# Antibody mutations against a HicB-like antitoxin

The target is a bacterial HicB-like antitoxin of toxin-antitoxin system domain-containing protein.

Target sequence: MKLSVVLERSEEGGYSVFVPSLPGCISEGETKEEALENIREAIQLYLEPVEDDMGFGPNAEIAELAL

Starting antibody Fv, with heavy (HC) and light (LC) chains each numbered sequentially: VH: EVQLVESGGGLVQPGGSLRLSCAASGFTSRILLENWVRQAPGKGLEWVGEIGNRISGYTTHYAESVKGRFTISRDDSKNSLYLQMNSLKTEDTAVYYCARWPPFFMVSMSKRSQEVPWGQGTTVTVSS VL: DIVMTQTPLSLSVTPGQPASISCKSSQSLQYAKGRYGLNWVLQKPGQSPQRLIYEASNRASGVPDRFSGSGSGTDFTLKISRVEAEDVGVYYCMQTLYGATFGQGTKLEIK

Here is the predicted structure of the unmutated complex.
Amino acid sequence: MKLSVVLERSEEGGYSVFVPSLPGCISEGETKEEALENIREAIQLYLEPVEDDMGFGPNAEIAELAL
Amino acid sequence: EVQLVESGGGLVQPGGSLRLSCAASGFTSRILLENWVRQAPGKGLEWVGEIGNRISGYTTHYAESVKGRFTISRDDSKNSLYLQMNSLKTEDTAVYYCARWPPFFMVSMSKRSQEVPWGQGTTVTVSS
Amino acid sequence: DIVMTQTPLSLSVTPGQPASISCKSSQSLQYAKGRYGLNWVLQKPGQSPQRLIYEASNRASGVPDRFSGSGSGTDFTLKISRVEAEDVGVYYCMQTLYGATFGQGTKLEIK
Repeated sequence: MKLSVVLERSEEGGYSVFVPSLPGCISEGETKEEALENIREAIQLYLEPVEDDMGFGPNAEIAELAL
Repeated sequence: EVQLVESGGGLVQPGGSLRLSCAASGFTSRILLENWVRQAPGKGLEWVGEIGNRISGYTTHYAESVKGRFTISRDDSKNSLYLQMNSLKTEDTAVYYCARWPPFFMVSMSKRSQEVPWGQGTTVTVSS
Repeated sequence: DIVMTQTPLSLSVTPGQPASISCKSSQSLQYAKGRYGLNWVLQKPGQSPQRLIYEASNRASGVPDRFSGSGSGTDFTLKISRVEAEDVGVYYCMQTLYGATFGQGTKLEIK
């Protein structure tokens, strides 16, 4: 899956980075490479379901969709 | 090293207004939630409110005890956080701290975000 | 509204002995797998608060390894394996998932 990210250079150096399609998915880094690494981790956490908190009804079905 | 310094505290009469500032220095993060926390004399810590980053639209949230009377704003170009306090009451007497922490709604922690100090506090006294 | 409940509210500990503080929230503080919006904050006498533990179990920079945090969901614990004189102060748990809420605080004293 490919997601677009937006990098913004800070005045004192470093980068803020966010994912326009995932509201609230934001991070930062000292270099462009670090910011990209950190936002990748944030995306993984953002998209990972929190199964332990969820009670599904007796008629629920879990399906996986490749995108 | 990031440092936060509050200012603008003082003595004010009930019903009055006061504006607090919090200046950040050092290598600062722009993605952190910026918060005001207060502590009445001899009491515990009480959250006052927060303001989000630019990407969130600078959204604000307030404790019920101050809602409608206090307004939080920030100016990223000055690395500054503000608390406008109106209609002050004696129960607003406290030391006011600014503090930052990550918006943990899916934000990855970076080295810059891991150093999130509290300020030293500024004292507000509301008294006749 | 989230209620944060600390126990005990006061501790008196002989130097070198362990201490344990419990924090319970009125609802789950999990926001992602293995990630919790629970922090521990220490206010030493005459000082501003300082962060000790973030995300339930991670020590903040400069915090000695005798401090450890654990827990999940609604139940969290701060442990000090060996209390030292410099550890005196008031310990707060703080949730940051929905605004912020502090526990009542636990005063740690040396006896």

All structures and binding outcomes here are computational estimates, and none has been measured.

## Trial 1

HC V107, in CDR-H3, only grazes target I26 and A42. What does HC V107S do?

The design ranks about the same, so the start remains the reference, the best design so far. Serine hydrogen-bonds to target S27 and the N38 backbone and rests against E41 and A42. The cost of burying a hydroxyl may offset these bonds.

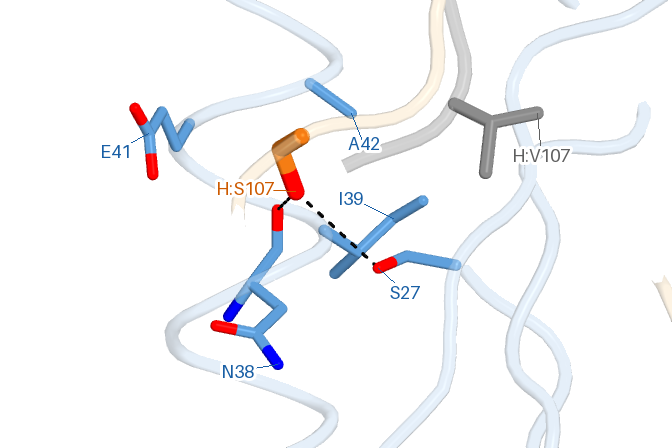
HC V107S, with the old side chain overlaid in gray, the new one in orange, and target S27, N38, I39, E41 and A42 in blue. Each close-up shows one of several predicted models, with close polar atoms joined by dashes; the text counts only contacts that most of the models share.

## Trial 2

In CDR-H2, HC I55 lies against target strand residues F18 and I26. How does HC I55W fare?

It is predicted to be harmless but is not kept. Tryptophan retains both contacts and reaches target E8 and S16, while LC K33 loses its salt bridge to target E48. The gain and loss may cancel.

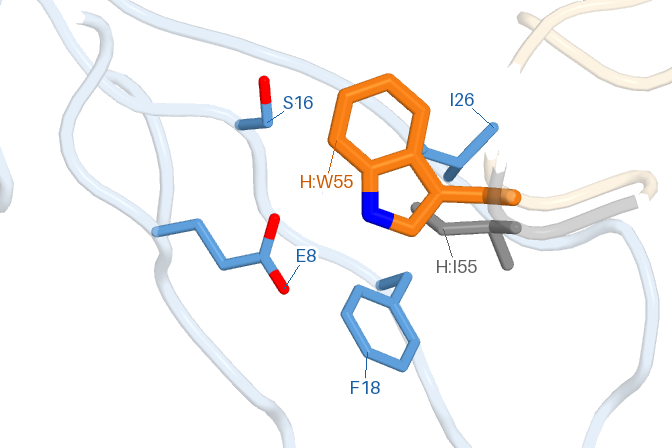
HC I55W beside target E8, S16, F18 and I26.

## Trial 3

HC L32, in CDR-H1, makes no lasting contact with the target. What follows from HC L32G?

The ranking hardly moves, and the reference stays. Glycine makes no lasting contact either, suggesting that this side chain matters little to the interface.

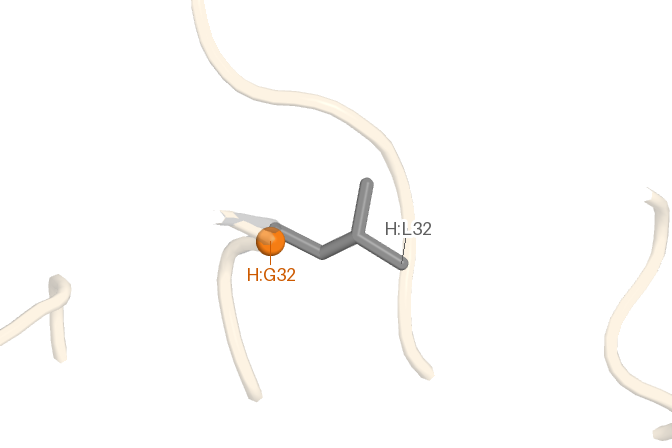
HC L32G, with no target residue near enough to show.

## Trial 4

HC K111, in CDR-H3, has no consistent target partner. How does HC K111T compare?

It ranks level with the reference and is set aside. Threonine brushes target E30 and E34, probably too lightly to matter.

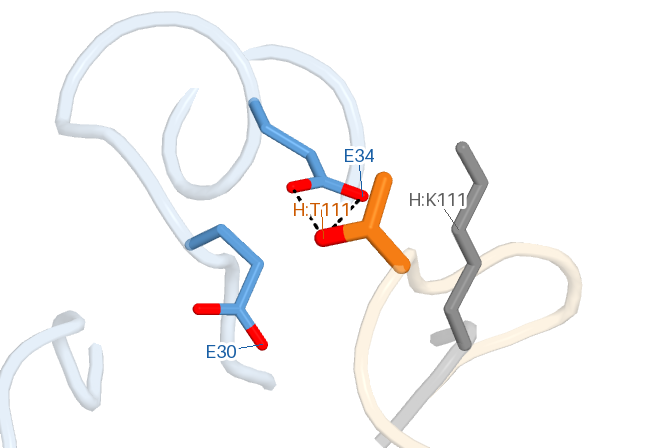
HC K111T near target E30 and E34.

## Trial 5

HC V107M puts a longer side chain where valine skims target I26 and A42. What is the effect?

The modelled interface is about as good as before, and valine stays. Methionine finds no stable contact, so added hydrophobic length seems to offer nothing here.

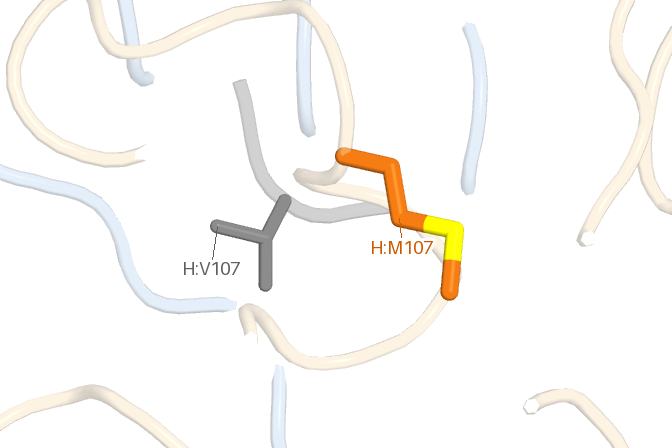
HC V107M overlaid on the old residue, with no target residue close enough to show.

## Trial 6

HC M106, in CDR-H3, lightly touches target I26. What happens with HC M106F?

The modelled interface improves, and this design becomes the reference. Phenylalanine lies against target S27 and E28. Its flat, rigid ring plausibly covers this strand better than flexible methionine does.

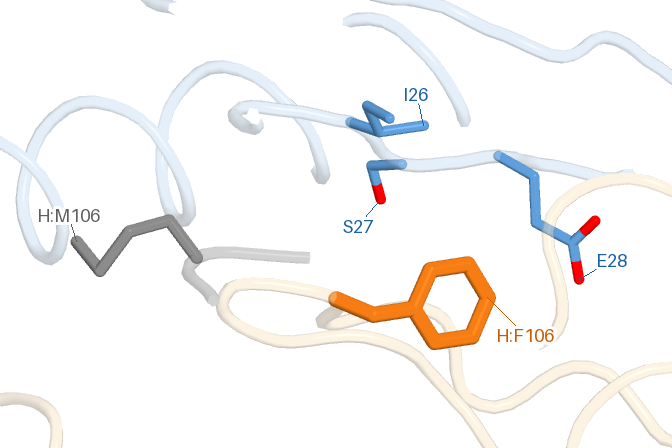
HC M106F overlaid on the old residue beside target I26, S27 and E28.

## Trial 7

LC Q30, in CDR-L1, leans on target V50 and D52. How does LC Q30P turn out?

The variant is expected to be a weaker binder and is dropped. It cannot be placed reliably on the target, so its contacts are unknown. Proline restricts the backbone and may distort the loop.

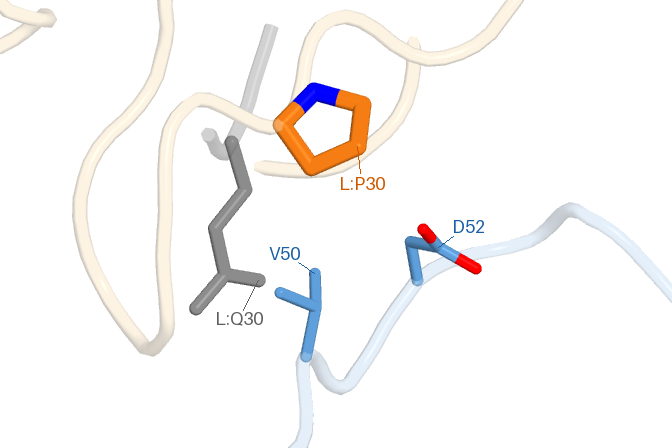
LC Q30P with target V50 and D52.

## Trial 8

HC R54, in CDR-H2, forms a salt bridge with target E8, and LC Y31, in CDR-L1, grazes target V50. What do HC R54T and LC Y31F do together?

The pair ranks far lower and is discarded. No trustworthy arrangement of the complex emerges. Losing the charge pair is a plausible cause, but its effect cannot be separated from removing the tyrosine hydroxyl.

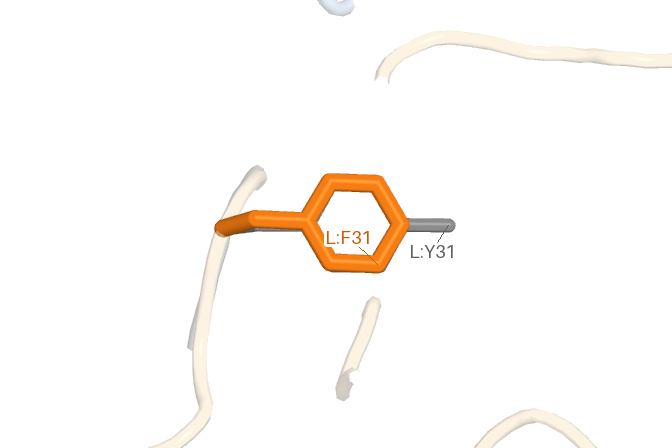
LC Y31F, with no target residue near enough to show.

## Trial 9

HC R112, in CDR-H3, forms a salt bridge with target E30 and a hydrogen bond to the target G13 backbone. Where does HC R112I rank?

It ranks lower, so arginine stays. Isoleucine only skims target E28, G29 and N38, and LC Q30 loses contact with target D52. A short hydrocarbon side chain probably suits this polar, acidic patch poorly.

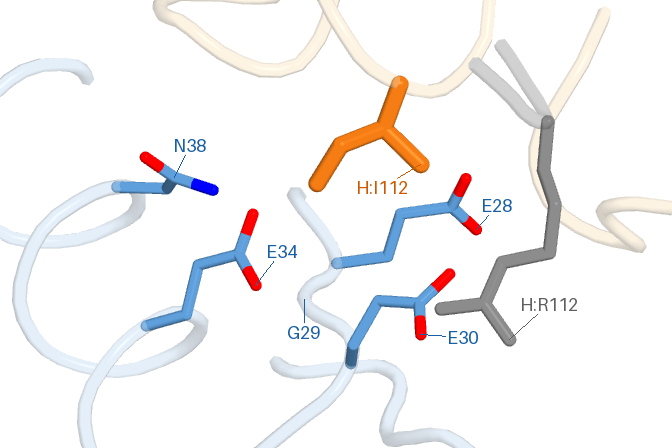
HC R112I overlaid on the old residue near target E28, G29, E30 and N38.

## Trial 10

LC A32, in CDR-L1, sits against target helix residue L45. What comes of LC A32W?

The modelled interface deteriorates sharply, and alanine is retained. The complex is too uncertain to assign contacts, but tryptophan may be too bulky for the space beside the helix.

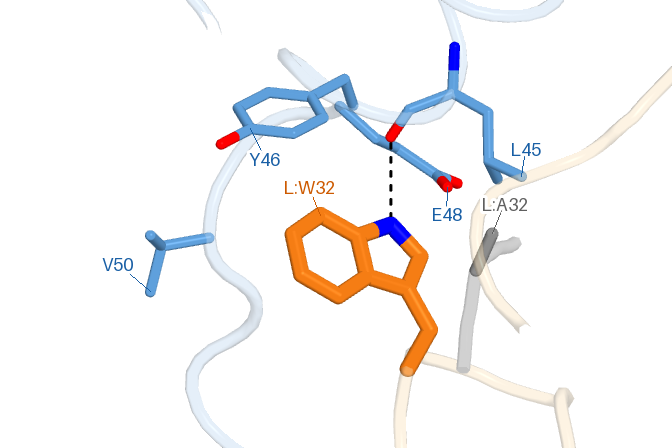
LC A32W with target L45, Y46, E48 and V50.

## Trial 11

HC R112E reverses the charge of the residue that contacts target E30 and the G13 backbone. What is the result?

The mutation is predicted to be harmful and is not kept. Glutamate holds no lasting target contact and may be repelled by nearby glutamates. Like isoleucine, it removes a positive charge that appears useful here.

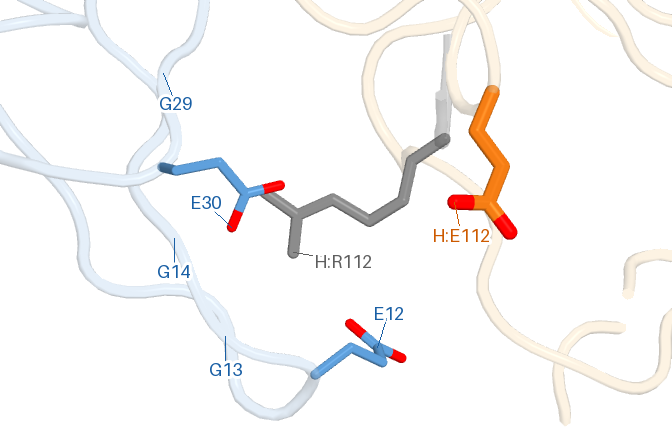
HC R112E near target E12, G13 and E30.

## Trial 12

HC M109, in CDR-H3, has no persistent target contact. What does HC M109T change?

The design ranks far higher and becomes the reference. Threonine hydrogen-bonds to target helix residues E34 and N38, and its backbone pairs with that of target E28. HC V107 also gains a backbone bond with target E28, the HC K111 backbone bonds to target E30, and HC F106 extends onto target I26.

A small polar side chain apparently lets the loop settle along the strand. That seems to outweigh losing the HC R112 salt bridge to target E30 and the LC Q30 contact with target D52.

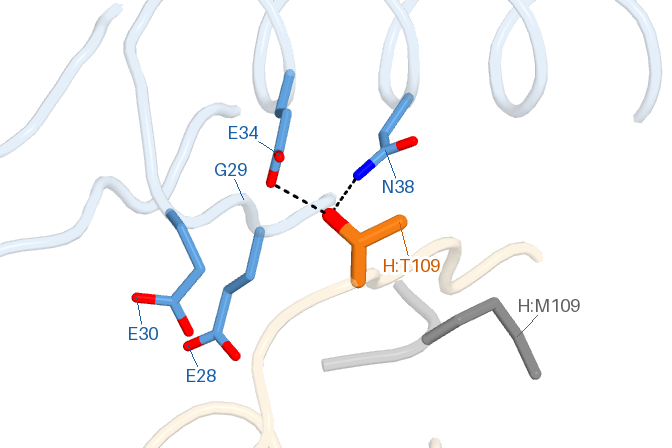
HC M109T among target E28, E30, E34 and N38.

## Trial 13

HC F106 now covers target I26, S27 and E28. How does HC F106V fare?

This variant is expected to be a much weaker binder, so phenylalanine stays. Valine just reaches target I26, and HC R112 loses a salt bridge to target E28, although HC S108 and S110 gain contacts there. Valine is probably too short to replace the ring.

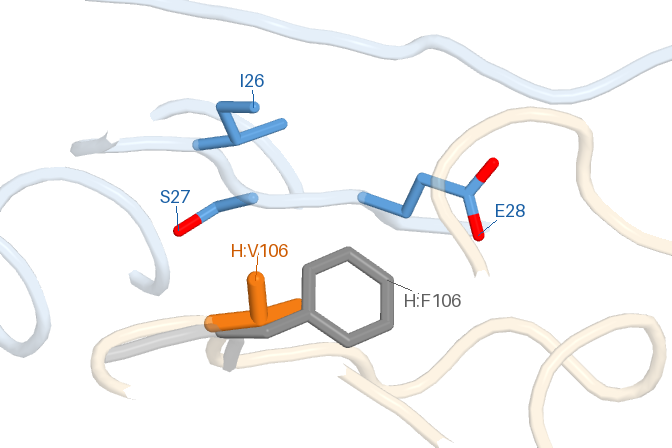
HC F106V beside target I26, S27 and E28.

## Trial 14

HC F106 spans target I26 to E28, while HC T109 bonds to target E28, E34 and N38. What happens when HC F106N accompanies HC T109K?

The modelled interface deteriorates greatly, and neither is kept. Asparagine hydrogen-bonds to target S27, but lysine finds no regular partner. HC V107 and K111 lose their backbone bonds to the target, despite some new packing elsewhere. The loop seems to lose its alignment with the strand, and either mutation could be responsible.

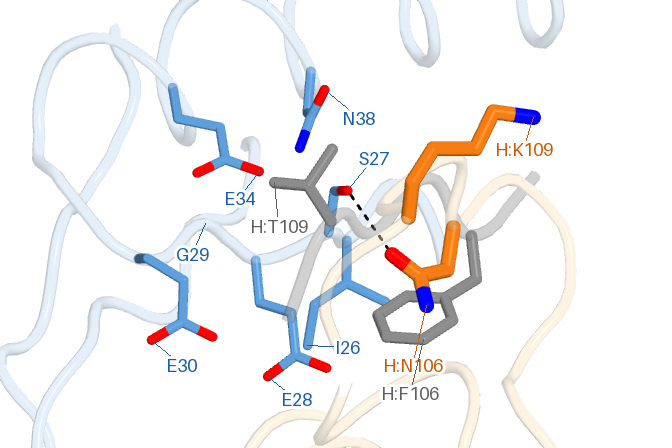
HC F106N and HC T109K with target I26 through E30, E34 and N38.

## Trial 15

LC R35, in CDR-L1, rests on target L45. What is the effect of LC R35M?

It is predicted to be harmless, and the reference is unchanged. Methionine touches target L45 more lightly, while HC R112 regains its salt bridge to target E30. A charge at LC position 35 appears dispensable.

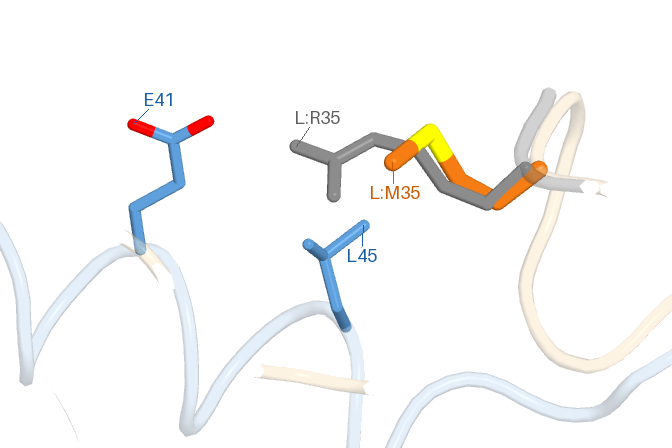
LC R35M near target E41 and L45.

## Trial 16

In CDR-H3, HC F105 contacts target L45 and Y46, and HC F106 contacts target I26 to E28. How does HC F105I with HC F106W compare?

The combination ranks far lower and is dropped. Isoleucine keeps only target Y46, and tryptophan meets the strand loosely. HC I31 and S108 gain contacts, but HC V107, T109 and K111 lose backbone bonds to the target. The altered shapes may displace the loop, though neither mutation is tested alone.

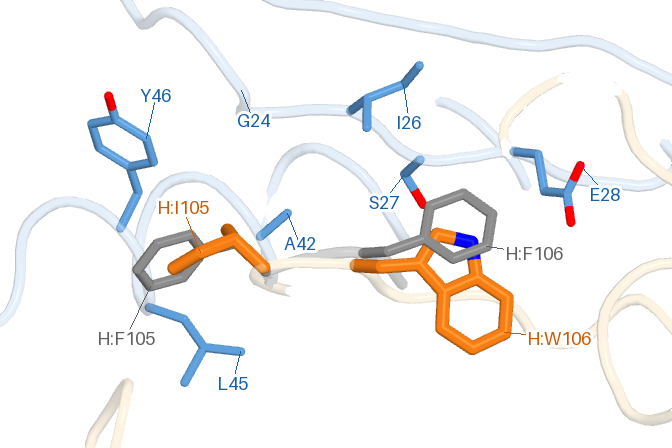
HC F105I and HC F106W with target I26, S27, E28, L45 and Y46.

## Trial 17

HC F104, in CDR-H3, brushes target G24, and LC S28, in CDR-L1, touches and hydrogen-bonds to target D53. What do HC F104P and LC S28R do together?

The pair is predicted to be helpful, and both enter the reference. Proline still only brushes target G24. Arginine lies against target D53, forming a salt bridge and a hydrogen bond to its backbone. Elsewhere, HC S108 gains contact with target E28, HC R112 trades its salt bridge to target E28 for a bond to the E12 backbone, and LC K33 loses its salt bridge to target E48.

The new charge pair could explain the gain, but so could proline stiffening CDR-H3.

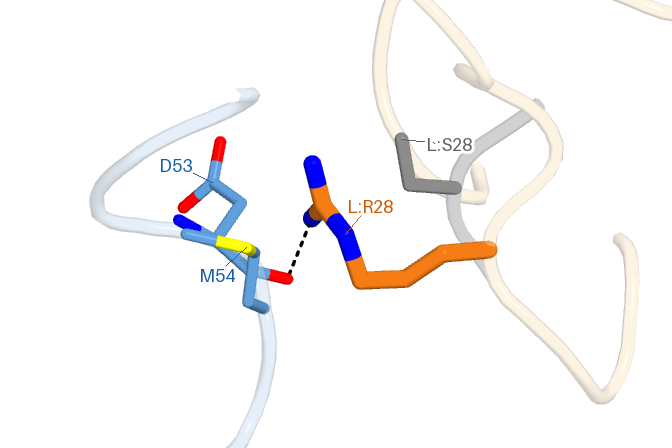
LC S28R beside target D53 and M54.

## Trial 18

HC F27, in CDR-H1, lies against target loop residue E12. Where does HC F27D rank?

It ranks about level and is not adopted. Aspartate keeps the contact despite bringing like charges together. HC R112 loses its contacts with target E12, and LC R28 loses its bond to the target D53 backbone. The contacts do not explain why this is tolerated.

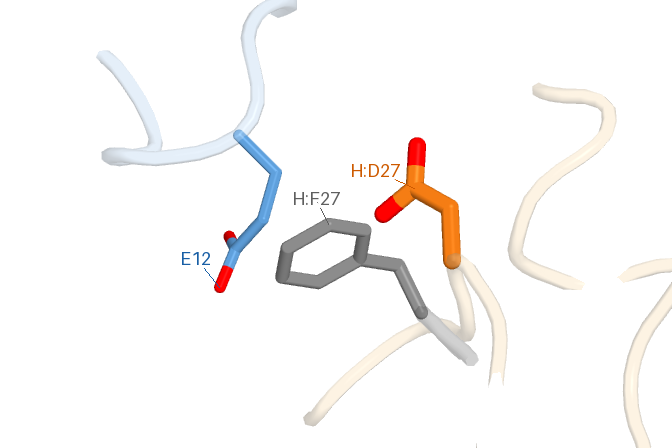
HC F27D beside target E12.

## The final design and what the target favors

The best design overall comes from trial 17 and carries HC F104P, HC M106F, HC M109T and LC S28R. It is expected to be a much stronger binder than the start, and its interface is modelled with confidence.

Final sequences: VH: EVQLVESGGGLVQPGGSLRLSCAASGFTSRILLENWVRQAPGKGLEWVGEIGNRISGYTTHYAESVKGRFTISRDDSKNSLYLQMNSLKTEDTAVYYCARWPPPFFVSTSKRSQEVPWGQGTTVTVSS VL: DIVMTQTPLSLSVTPGQPASISCKSSQRLQYAKGRYGLNWVLQKPGQSPQRLIYEASNRASGVPDRFSGSGSGTDFTLKISRVEAEDVGVYYCMQTLYGATFGQGTKLEIK

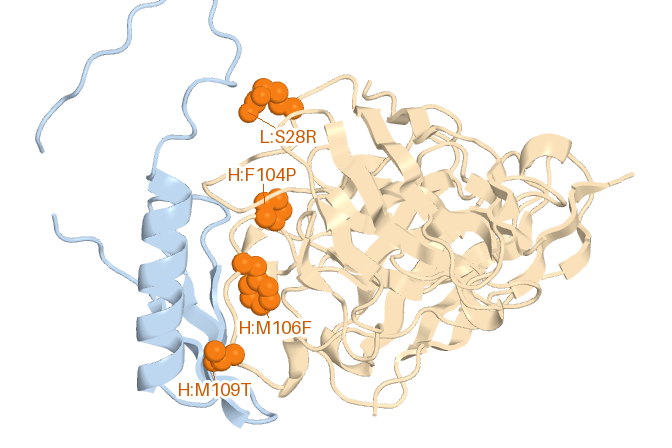
The final complex, with the target pale blue, the binder pale orange and side chains that differ from the start as orange spheres.

The predictions favor a CDR-H3 that runs along the target from I26 to E30, held by backbone bonds from HC V107, T109 and K111. They prefer phenylalanine at HC 106 to cover the strand, and small, polar threonine at HC 109 to reach target E34 and N38. Hydrophobic contacts flank this core: HC I55 meets target F18 and I26, HC F105 meets target L45 and Y46, and small LC A32 fits beside target L45.

Around the acidic patches, the predictions favor arginine at HC 112. They may also favor it at HC 54 and LC 28, opposite target E8 and D53, though that evidence comes from paired mutations. They disfavor valine at HC 106, isoleucine or glutamate at HC 112, proline at LC 30, tryptophan at LC 32, and combinations that break the backbone pairing of CDR-H3 with the target.